The target was 10260_t:CDS:1 from Funneliformis geosporum.

Target sequence: MLPNETYAMRRECYRIIPEEYVAVPFVDFLPLIKEVTDAFNEMIKIYQEAEHNKIICGKLLDKVQKSDTAISNLKNRNENDEYFSRENFNKLKSLVHIIGNIRNFVGKIAKSYQDERIENDVKIFNYELDFMMQSMDISLASDTGN

Starting minibinder sequence: QEVTEEDVQEFDINGGLRDFLRFIYENTSKEEFEEAFKKLLSPDFFKQLVSAYYESEDKEEMFKEFLKKLLQ

Computed backbone of the complex, before any changes:
């Protein structure tokens, strides 16, 4: 069967857009991608320093590292890929704030010894990140045992 | 009636998505959660959630009704 790019090109044929119209140029995505990956890396550093929560947050850290890699790889897509839409641009901007929320959560639990509600909160942050990545058509290879 | 991309972004930033995911996680089986999660990835359903969220005064009741919609 045809590659995903061919399928995407067929969908583009039904949208007649003036030649000068570009929703979000690829060059505008590059600094946003960097902002997202910087936020992921900052969170990873904070997580590595929070020793007593490494067991609780291990699955979340794994998803963050996989997400970091996937977002970094967006720079390797063809600049004309339909992926570079206004919708995905805005989702990347939202992702920056979501990562900040996760970072703040991890920072708070660094001071806690044990709380079973923390494990549920970790799962919910994991699902939130997974939802955002999937909504941007980024499937993370998941070994989710809960 | 139109949910803008700015409305979606504000919903995400204010934790609306996280709150709904927590709600369905706490109120469904694993199989139901996965079904609701998948359906919510549809932009149409997601924008409906965002719209309903901002229009409702009782967020928990709205979440209950919306979850029923996702699982029907």
């Amino acid at each position: 069967m045809l590659p995903n790019e061919t399928y995407a090109m067929r969908r583009e044929c039904y949208r007649i857009i003036p030649e000068e119209y570009v929703a979000v140029p690829f060059v505008d995505f590059l600094p946003l991608i960097k902002e997202v990956t910087d936020a992921f890396n900052e969170m990873i550093k904070i997580y590595q320093e929070a020793e007593h929560n490494k067991i609780i947050c291990g699955k979340l850290l794994d998803k963050v590292q996989k997400s970091d890699t996937a977002i970094s790889n967006l720079k390797n897509r063809n600049e004309n890929d339909e992926y570079f839409s206004r919708e995905n641009f805005n989702k990347l901007k939202s992702l920056v704030h979501i990562i900040g929320n996760i970072r703040n959560f991890v920072g708070k639990i660094a001071k806690s010894y044990q709380d079973e509600r923390i494990e549920n909160d970790v799962k919910i942050f994991n699902y939130e990140l997974d939802f955002m990545m999937q909504s941007m058509d980024i499937s993370l290879a998941s070994d989710t045992g809960n | 009636q139109e949910v803008t991309e700015e409305d979606v972004q504000e919903f995400d930033i204010n934790g609306g998505l996280r709150d709904f995911l927590r709600f369905i996680y706490e109120n469904t089986s694993k199989e139901e959660f996965e079904e609701a999660f998948k359906k919510l990835l549809s932009p149409d359903f997601f924008k409906q959630l965002v719209s309903a969220y901002y229009e409702s005064e009782d967020k928990e009741e709205m979440f209950k009704e919306f979850l029923k919609k996702l699982l029907q």

All structures, and all gains, losses and neutral effects described here, were computed rather than measured.

## Step 1: Binder position 40

Carrying tryptophan in place of Leu40, the binder was predicted to be much weaker than the starting design. Leu40, in the binder's third helix, had rested against the target's Phe131. The variant could not be placed reliably on the target, perhaps because the bulky indole ring did not fit the space that leucine had filled.

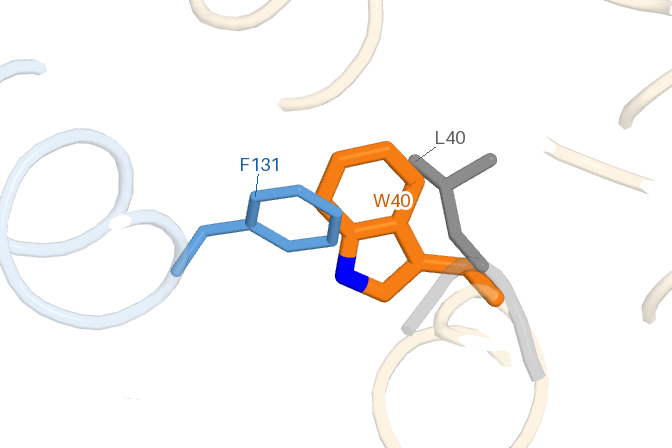
Tryptophan (orange) in place of Leu40 (gray) is overlaid on the earlier pose beside the target's Phe131 (blue). Dashes in these pictures mark polar contacts in a single prediction; the discussion ignores those that don't recur across predictions.

## Step 2: Binder position 37

In silico, tryptophan in place of Phe37 lowered affinity. Phe37, also in the third helix, had lain against the target's Tyr127, Asp130 and Phe131. Tryptophan reached Gln134 but left Tyr127, and the binder's Leu41 lost contact with the target's Ser135. Elsewhere, the binder's Gln9 met the target's Lys93, and its Glu5 came near the like-charged Glu87. The larger ring may have shifted the fit.

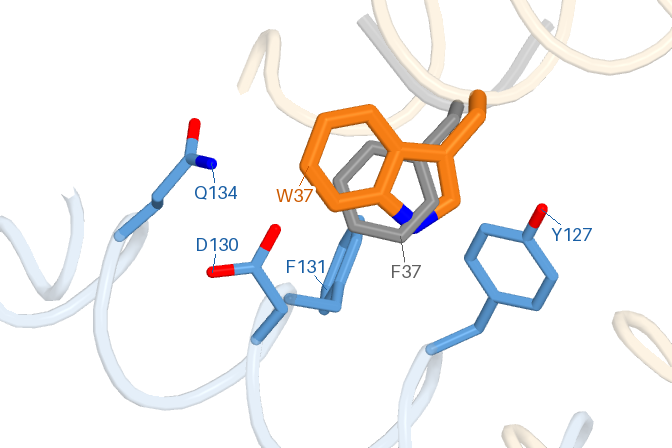
Tryptophan in place of Phe37 is shown with the target's Tyr127, Asp130, Phe131 and Gln134.

## Step 3: Binder position 40

The predicted effect of arginine in place of Leu40 was far weaker binding. No dependable pose emerged. Burying a charge where leucine had covered the target's Phe131 would probably be costly.

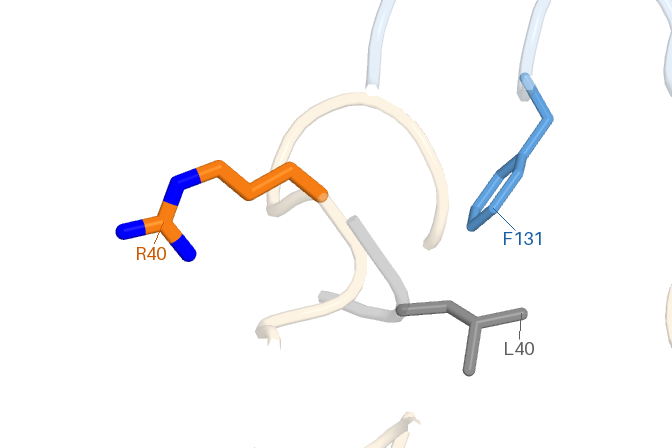
Arginine in place of Leu40 is overlaid on the earlier pose beside the target's Phe131.

## Step 4: Binder position 12

The variant with valine in place of Asp12 was predicted to bind more avidly than the starting design. Asp12, in the first helix, had touched and hydrogen-bonded to the target's Ser94. Valine gave up the bond but stayed against Ser94 and also reached Ile98 and Met132. These nonpolar neighbors apparently suited a small hydrocarbon better than a carboxylate. This variant became the working design.

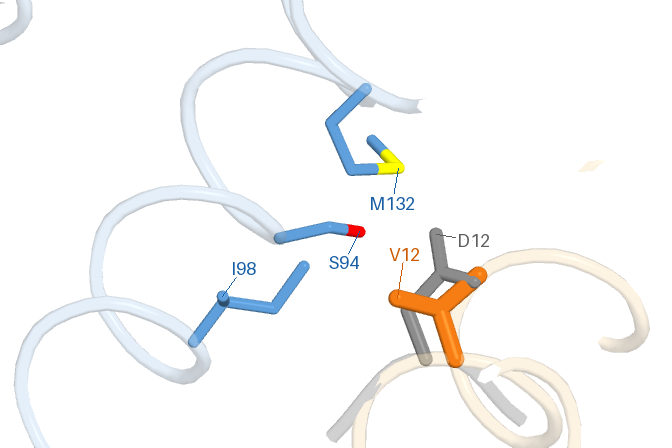
Valine in place of Asp12 is shown with the target's Ser94, Ile98 and Met132.

## Step 5: Binder position 40

Introducing phenylalanine in place of Leu40 decreased predicted affinity. The ring met the target's Phe131 just as leucine had, so the contacts did not explain the loss. Together with tryptophan and arginine, it suggested that this site required leucine's size and shape as well as its nonpolar character.

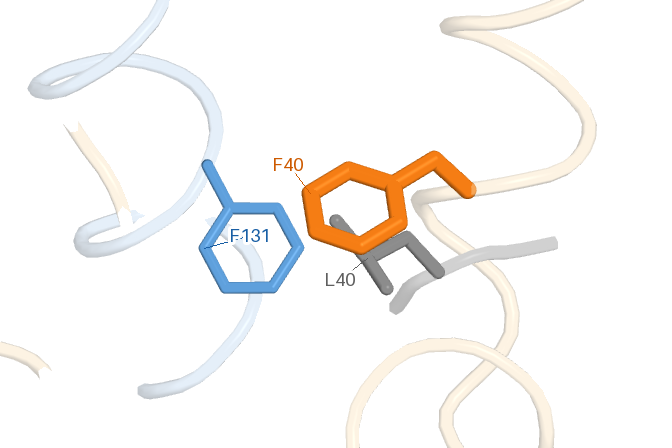
Phenylalanine in place of Leu40 is shown with the target's Phe131.

## Step 6: Binder positions 37 and 41

The binder was altered by leucine in place of Phe37 and serine in place of Leu41. Its modelled grip was greatly loosened, and its placement became uncertain. Leu41 had touched the target's Phe131, Gln134 and Ser135, a turn along the helix from Phe37. Shrinking both side chains may have uncovered Phe131, but their separate effects were unknown.

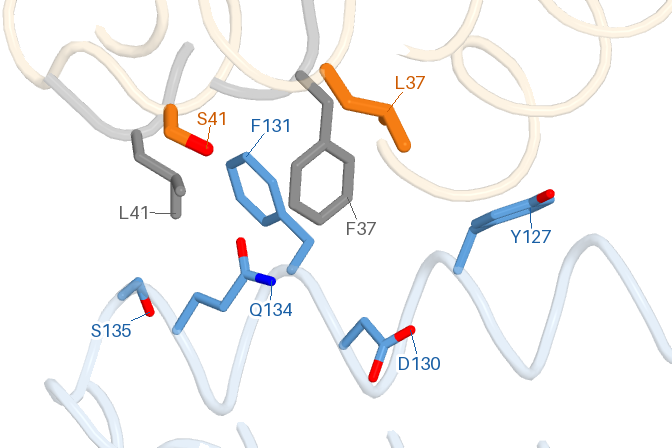
Leucine in place of Phe37 and serine in place of Leu41 are shown with the target's Tyr127, Asp130, Phe131, Gln134 and Ser135.

## Step 7: Binder positions 18 and 34

Carrying glycine in place of Arg18 and tyrosine in place of Glu34, the binder was expected to be far weaker than the working design. It found no convincing pose. Arg18, in the second helix, had lain along the target's Ile124, Phe125 and Glu128, forming a salt bridge with the last, whereas Glu34 had only grazed Thr144 and Gly145. Losing the arginine side chain was a plausible cause, though neither edit was tested alone.

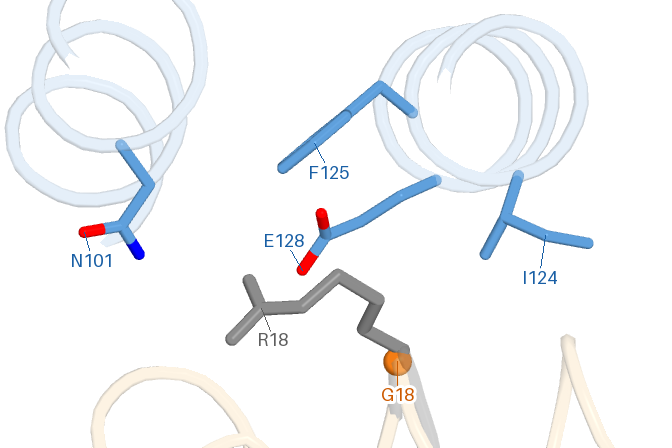
Glycine in place of Arg18 is overlaid on the earlier pose with the target's Asn101, Ile124, Phe125 and Glu128.

## Step 8: Binder position 33

In silico, leucine in place of Phe33 sharply lowered affinity. Phe33, in the third helix, had leaned on the target's Tyr127, and the variant had no reliable pose. Leucine was still nonpolar, which suggested that the ring's reach or flat face mattered.

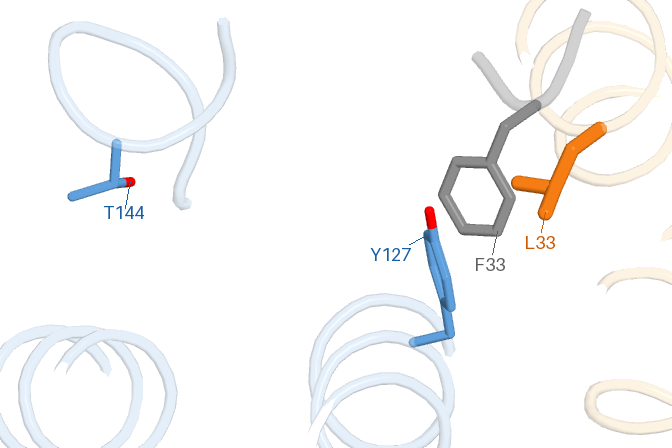
Leucine in place of Phe33 is shown with the target's Tyr127 and Thr144.

## Step 9: Binder position 17

The computed effect of lysine in place of Leu17 was much weaker binding. In the working design, this second-helix leucine touched the target's Glu128 and Phe131. Lysine might have paired with the glutamate, but no credible complex resulted. The site seemed too enclosed and nonpolar for a charge.

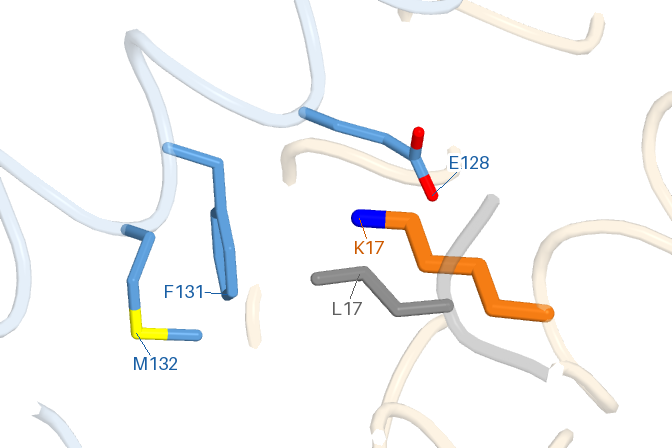
Lysine in place of Leu17 is shown with the target's Glu128, Phe131 and Met132.

## Step 10: Binder position 12

The variant with glycine in place of Val12 was expected to bind less avidly than the working design. Valine's contacts with the target's Ser94, Ile98 and Met132 gave way to glancing ones with His97 and Glu128, and the binder's Arg18 lost its salt bridge. Valine's earlier benefit therefore seemed to involve filling this patch, beyond simply removing a charge.

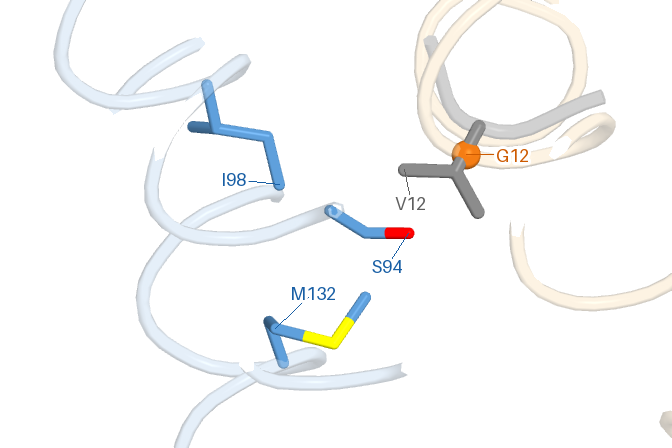
Glycine in place of Val12 is shown with the target's Ser94, Ile98 and Met132.

## Step 11: Binder positions 37 and 41

Introducing isoleucine in place of both Phe37 and Leu41 greatly decreased predicted affinity. The complex could no longer be modelled with assurance. Although nonpolar, isoleucine branches near the backbone and may have fitted poorly around the target's Phe131. As in step 6, the ring at position 37 was gone, but neither edit could be blamed individually.

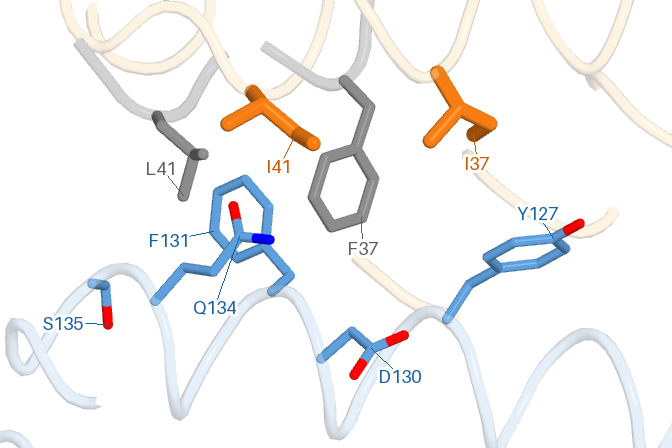
Isoleucines in place of Phe37 and Leu41 are shown with the target's Tyr127, Asp130, Phe131, Gln134 and Ser135.

## Step 12: Binder positions 13 and 33

The binder was altered by valine in place of Ile13 and isoleucine in place of Phe33. Its computed grip was loosened severely, leaving no trustworthy pose. Ile13, in the first helix, had rested on the target's His97. Removing the Phe33 ring had been very costly by itself in step 8 and might have sufficed here, so valine's effect remained unknown.

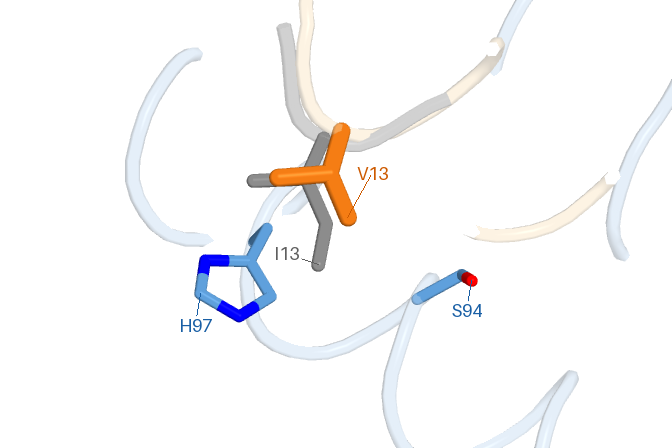
Valine in place of Ile13 is shown with the target's Ser94 and His97.

## Step 13: Binder position 17

Carrying valine in place of Leu17, the binder was predicted to be about as strong as the working design. Valine kept the contact with the target's Phe131 but not with Glu128, and the binder's Tyr25 stopped resting against the target's Lys123. Set beside the lysine result, this suggested that nonpolar character mattered more here than length. Leucine was retained.

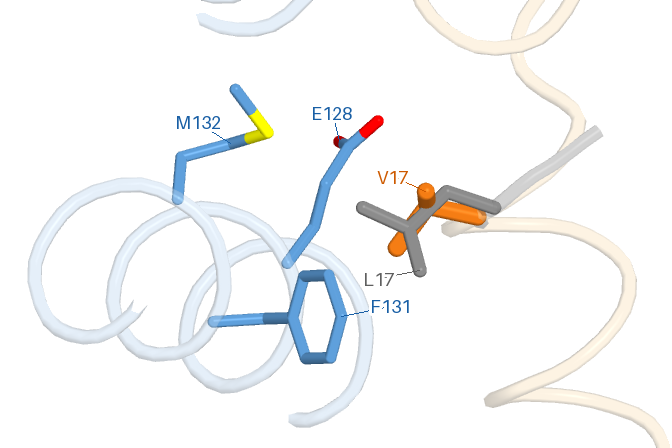
Valine in place of Leu17 is shown with the target's Glu128, Phe131 and Met132.

## Step 14: Binder positions 21 and 47

In silico, alanine in place of both Leu21 and Lys47 lowered affinity steeply. The binder's position became indeterminate. Leu21, in the second helix, had sat against the target's Tyr127 and Glu128, while Lys47, in the fourth, had merely brushed Glu20. A cavity at position 21 seemed the likelier cause, although the edits were not separated.

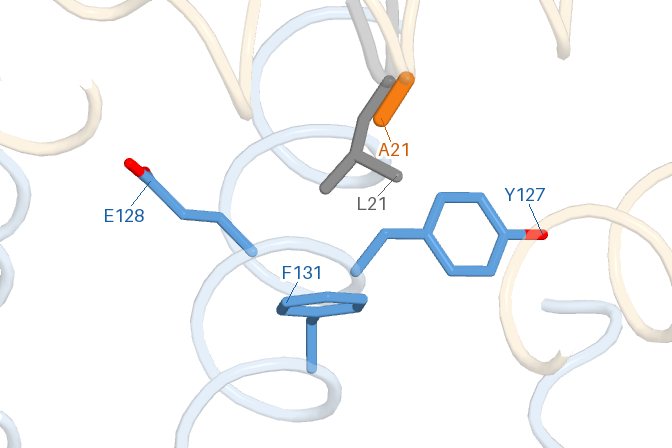
Alanine in place of Leu21 is overlaid on the earlier pose with the target's Tyr127, Glu128 and Phe131.

## Step 15: Binder positions 5 and 41

With leucine in place of Glu5 and glutamine in place of Leu41, the predicted effect was much stronger binding. Glu5, in the first helix, had hydrogen-bonded to the target's Asn90 but sat near the like-charged Glu20. Leucine exchanged both interactions for close contact with Glu20, Arg86 and Glu87, presumably along their hydrocarbon stems. Gln41 no longer touched the target's Ser135, but stayed against Phe131 and hydrogen-bonded to Gln134. Relief of repulsion, added packing and the new bond could each have helped, and neither edit could take sole credit. Both entered the working design.

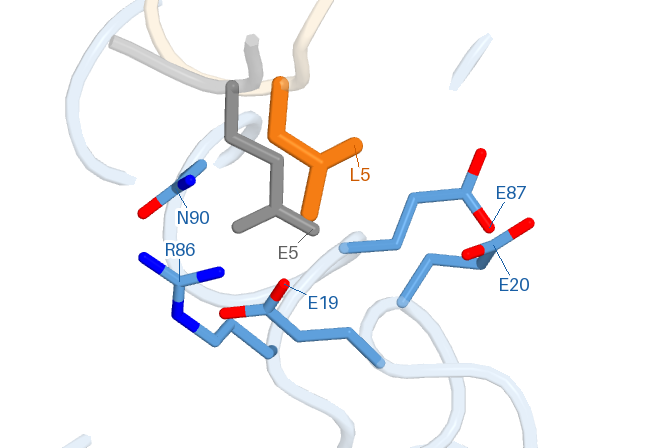
Leucine in place of Glu5 is shown with the target's Glu19, Glu20, Arg86, Glu87 and Asn90.

## Step 16: Binder position 21

The variant with tyrosine in place of Leu21 was predicted to bind far less avidly than the working design. It yielded no well-defined complex. The ring may have crowded the target's Tyr127 and Glu128. With the earlier alanine variant, this hinted at a space best filled by a medium-sized side chain.

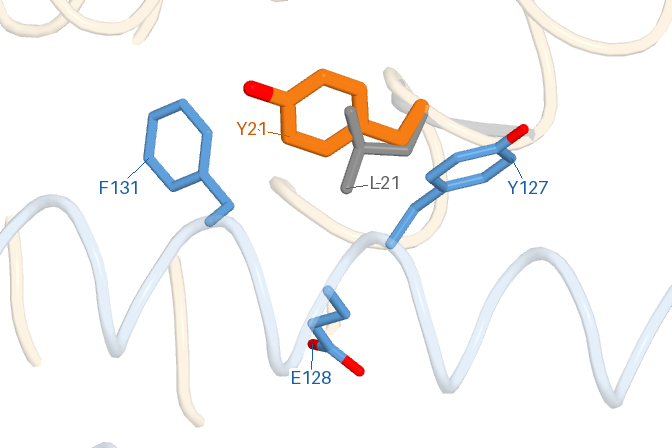
Tyrosine in place of Leu21 is overlaid on the earlier pose with the target's Tyr127, Glu128 and Phe131.

## Step 17: Binder position 37

Introducing tyrosine in place of Phe37 decreased predicted affinity. Tyrosine stayed against the target's Tyr127 and Phe131, and added hydrogen bonds to their backbone and to Asp130. Those bonds may not have repaid the cost of accommodating a hydroxyl and stripping it of water. Like tryptophan, this larger, more polar ring seemed a poorer fit than phenylalanine.

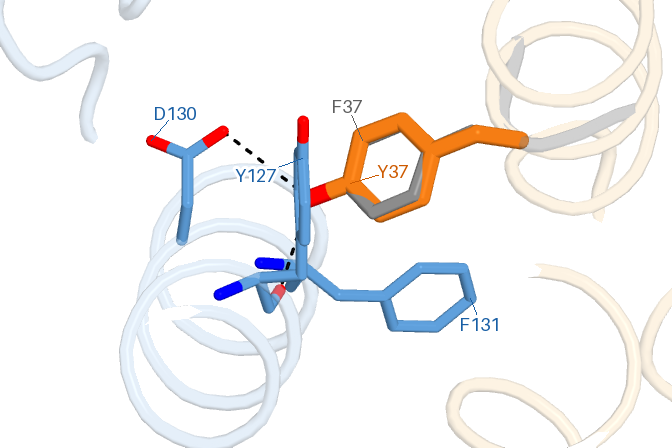
Tyrosine in place of Phe37 is shown with the target's Tyr127, Asp130 and Phe131, with the old binder overlaid on the new pose.

## Step 18: Binder positions 9 and 34

The binder was altered by glutamate in place of Gln9 and lysine in place of Glu34. Its predicted grip was greatly loosened. Glu9, in the first helix, kept glutamine's contact with the target's Lys93 and added a salt bridge to it, while position 34 had no consistent target contact before or after. The contacts did not explain the loss, which could not be assigned to either edit.

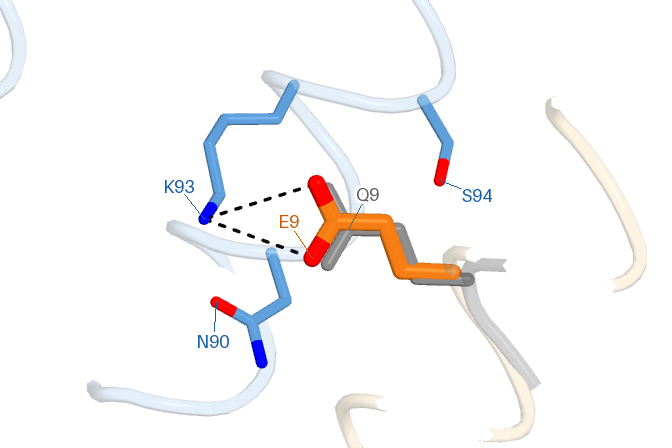
Glutamate in place of Gln9 is shown with the target's Asn90, Lys93 and Ser94.

## The final design

The best design was that of step 15, carrying Leu5, Val12 and Gln41. It had a confidently modelled interface and was predicted to bind far more strongly than the starting design.

Final sequence: QEVTLEDVQEFVINGGLRDFLRFIYENTSKEEFEEAFKKLQSPDFFKQLVSAYYESEDKEEMFKEFLKKLLQ

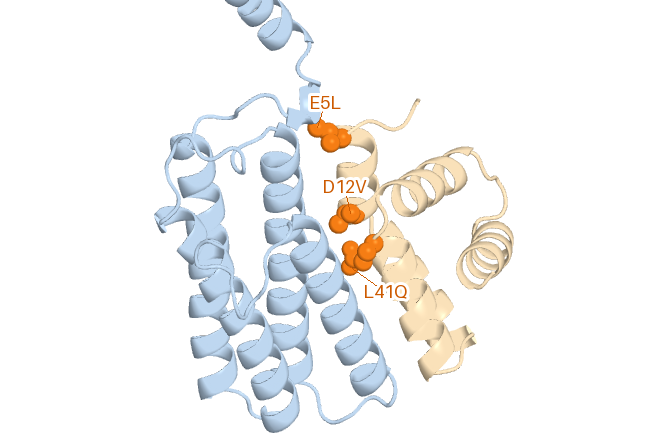
The final complex is shown with the target in pale blue, the binder in pale orange and the side chains that differ from the start as orange spheres.

The predictions favored closely fitted nonpolar side chains around the target's Tyr127 and Phe131: phenylalanine at binder positions 33 and 37, leucine at 21 and 40, and leucine or valine at 17. The binder's Phe46 also touched Phe131 but was never varied. Along the first helix, they favored valine at 12 against the target's Ile98 and Met132. Leucine at 5, near the target's Glu20, was favored together with glutamine at 41, bonded to Gln134.

Polar contacts completed the modelled interface, with the binder's Glu6, Arg18 and Arg22 paired with the target's Arg86, Glu128 and Asp121, and its Tyr25 hydrogen-bonded to Lys123. None of these binder residues was edited alone.

The predictions argued against positive charges at binder positions 17 and 40, bulkier rings at 21, 37 and 40, and loss of the ring at 33 or the side chain at 12. An added hydrogen bond or salt bridge was no guarantee of stronger predicted binding.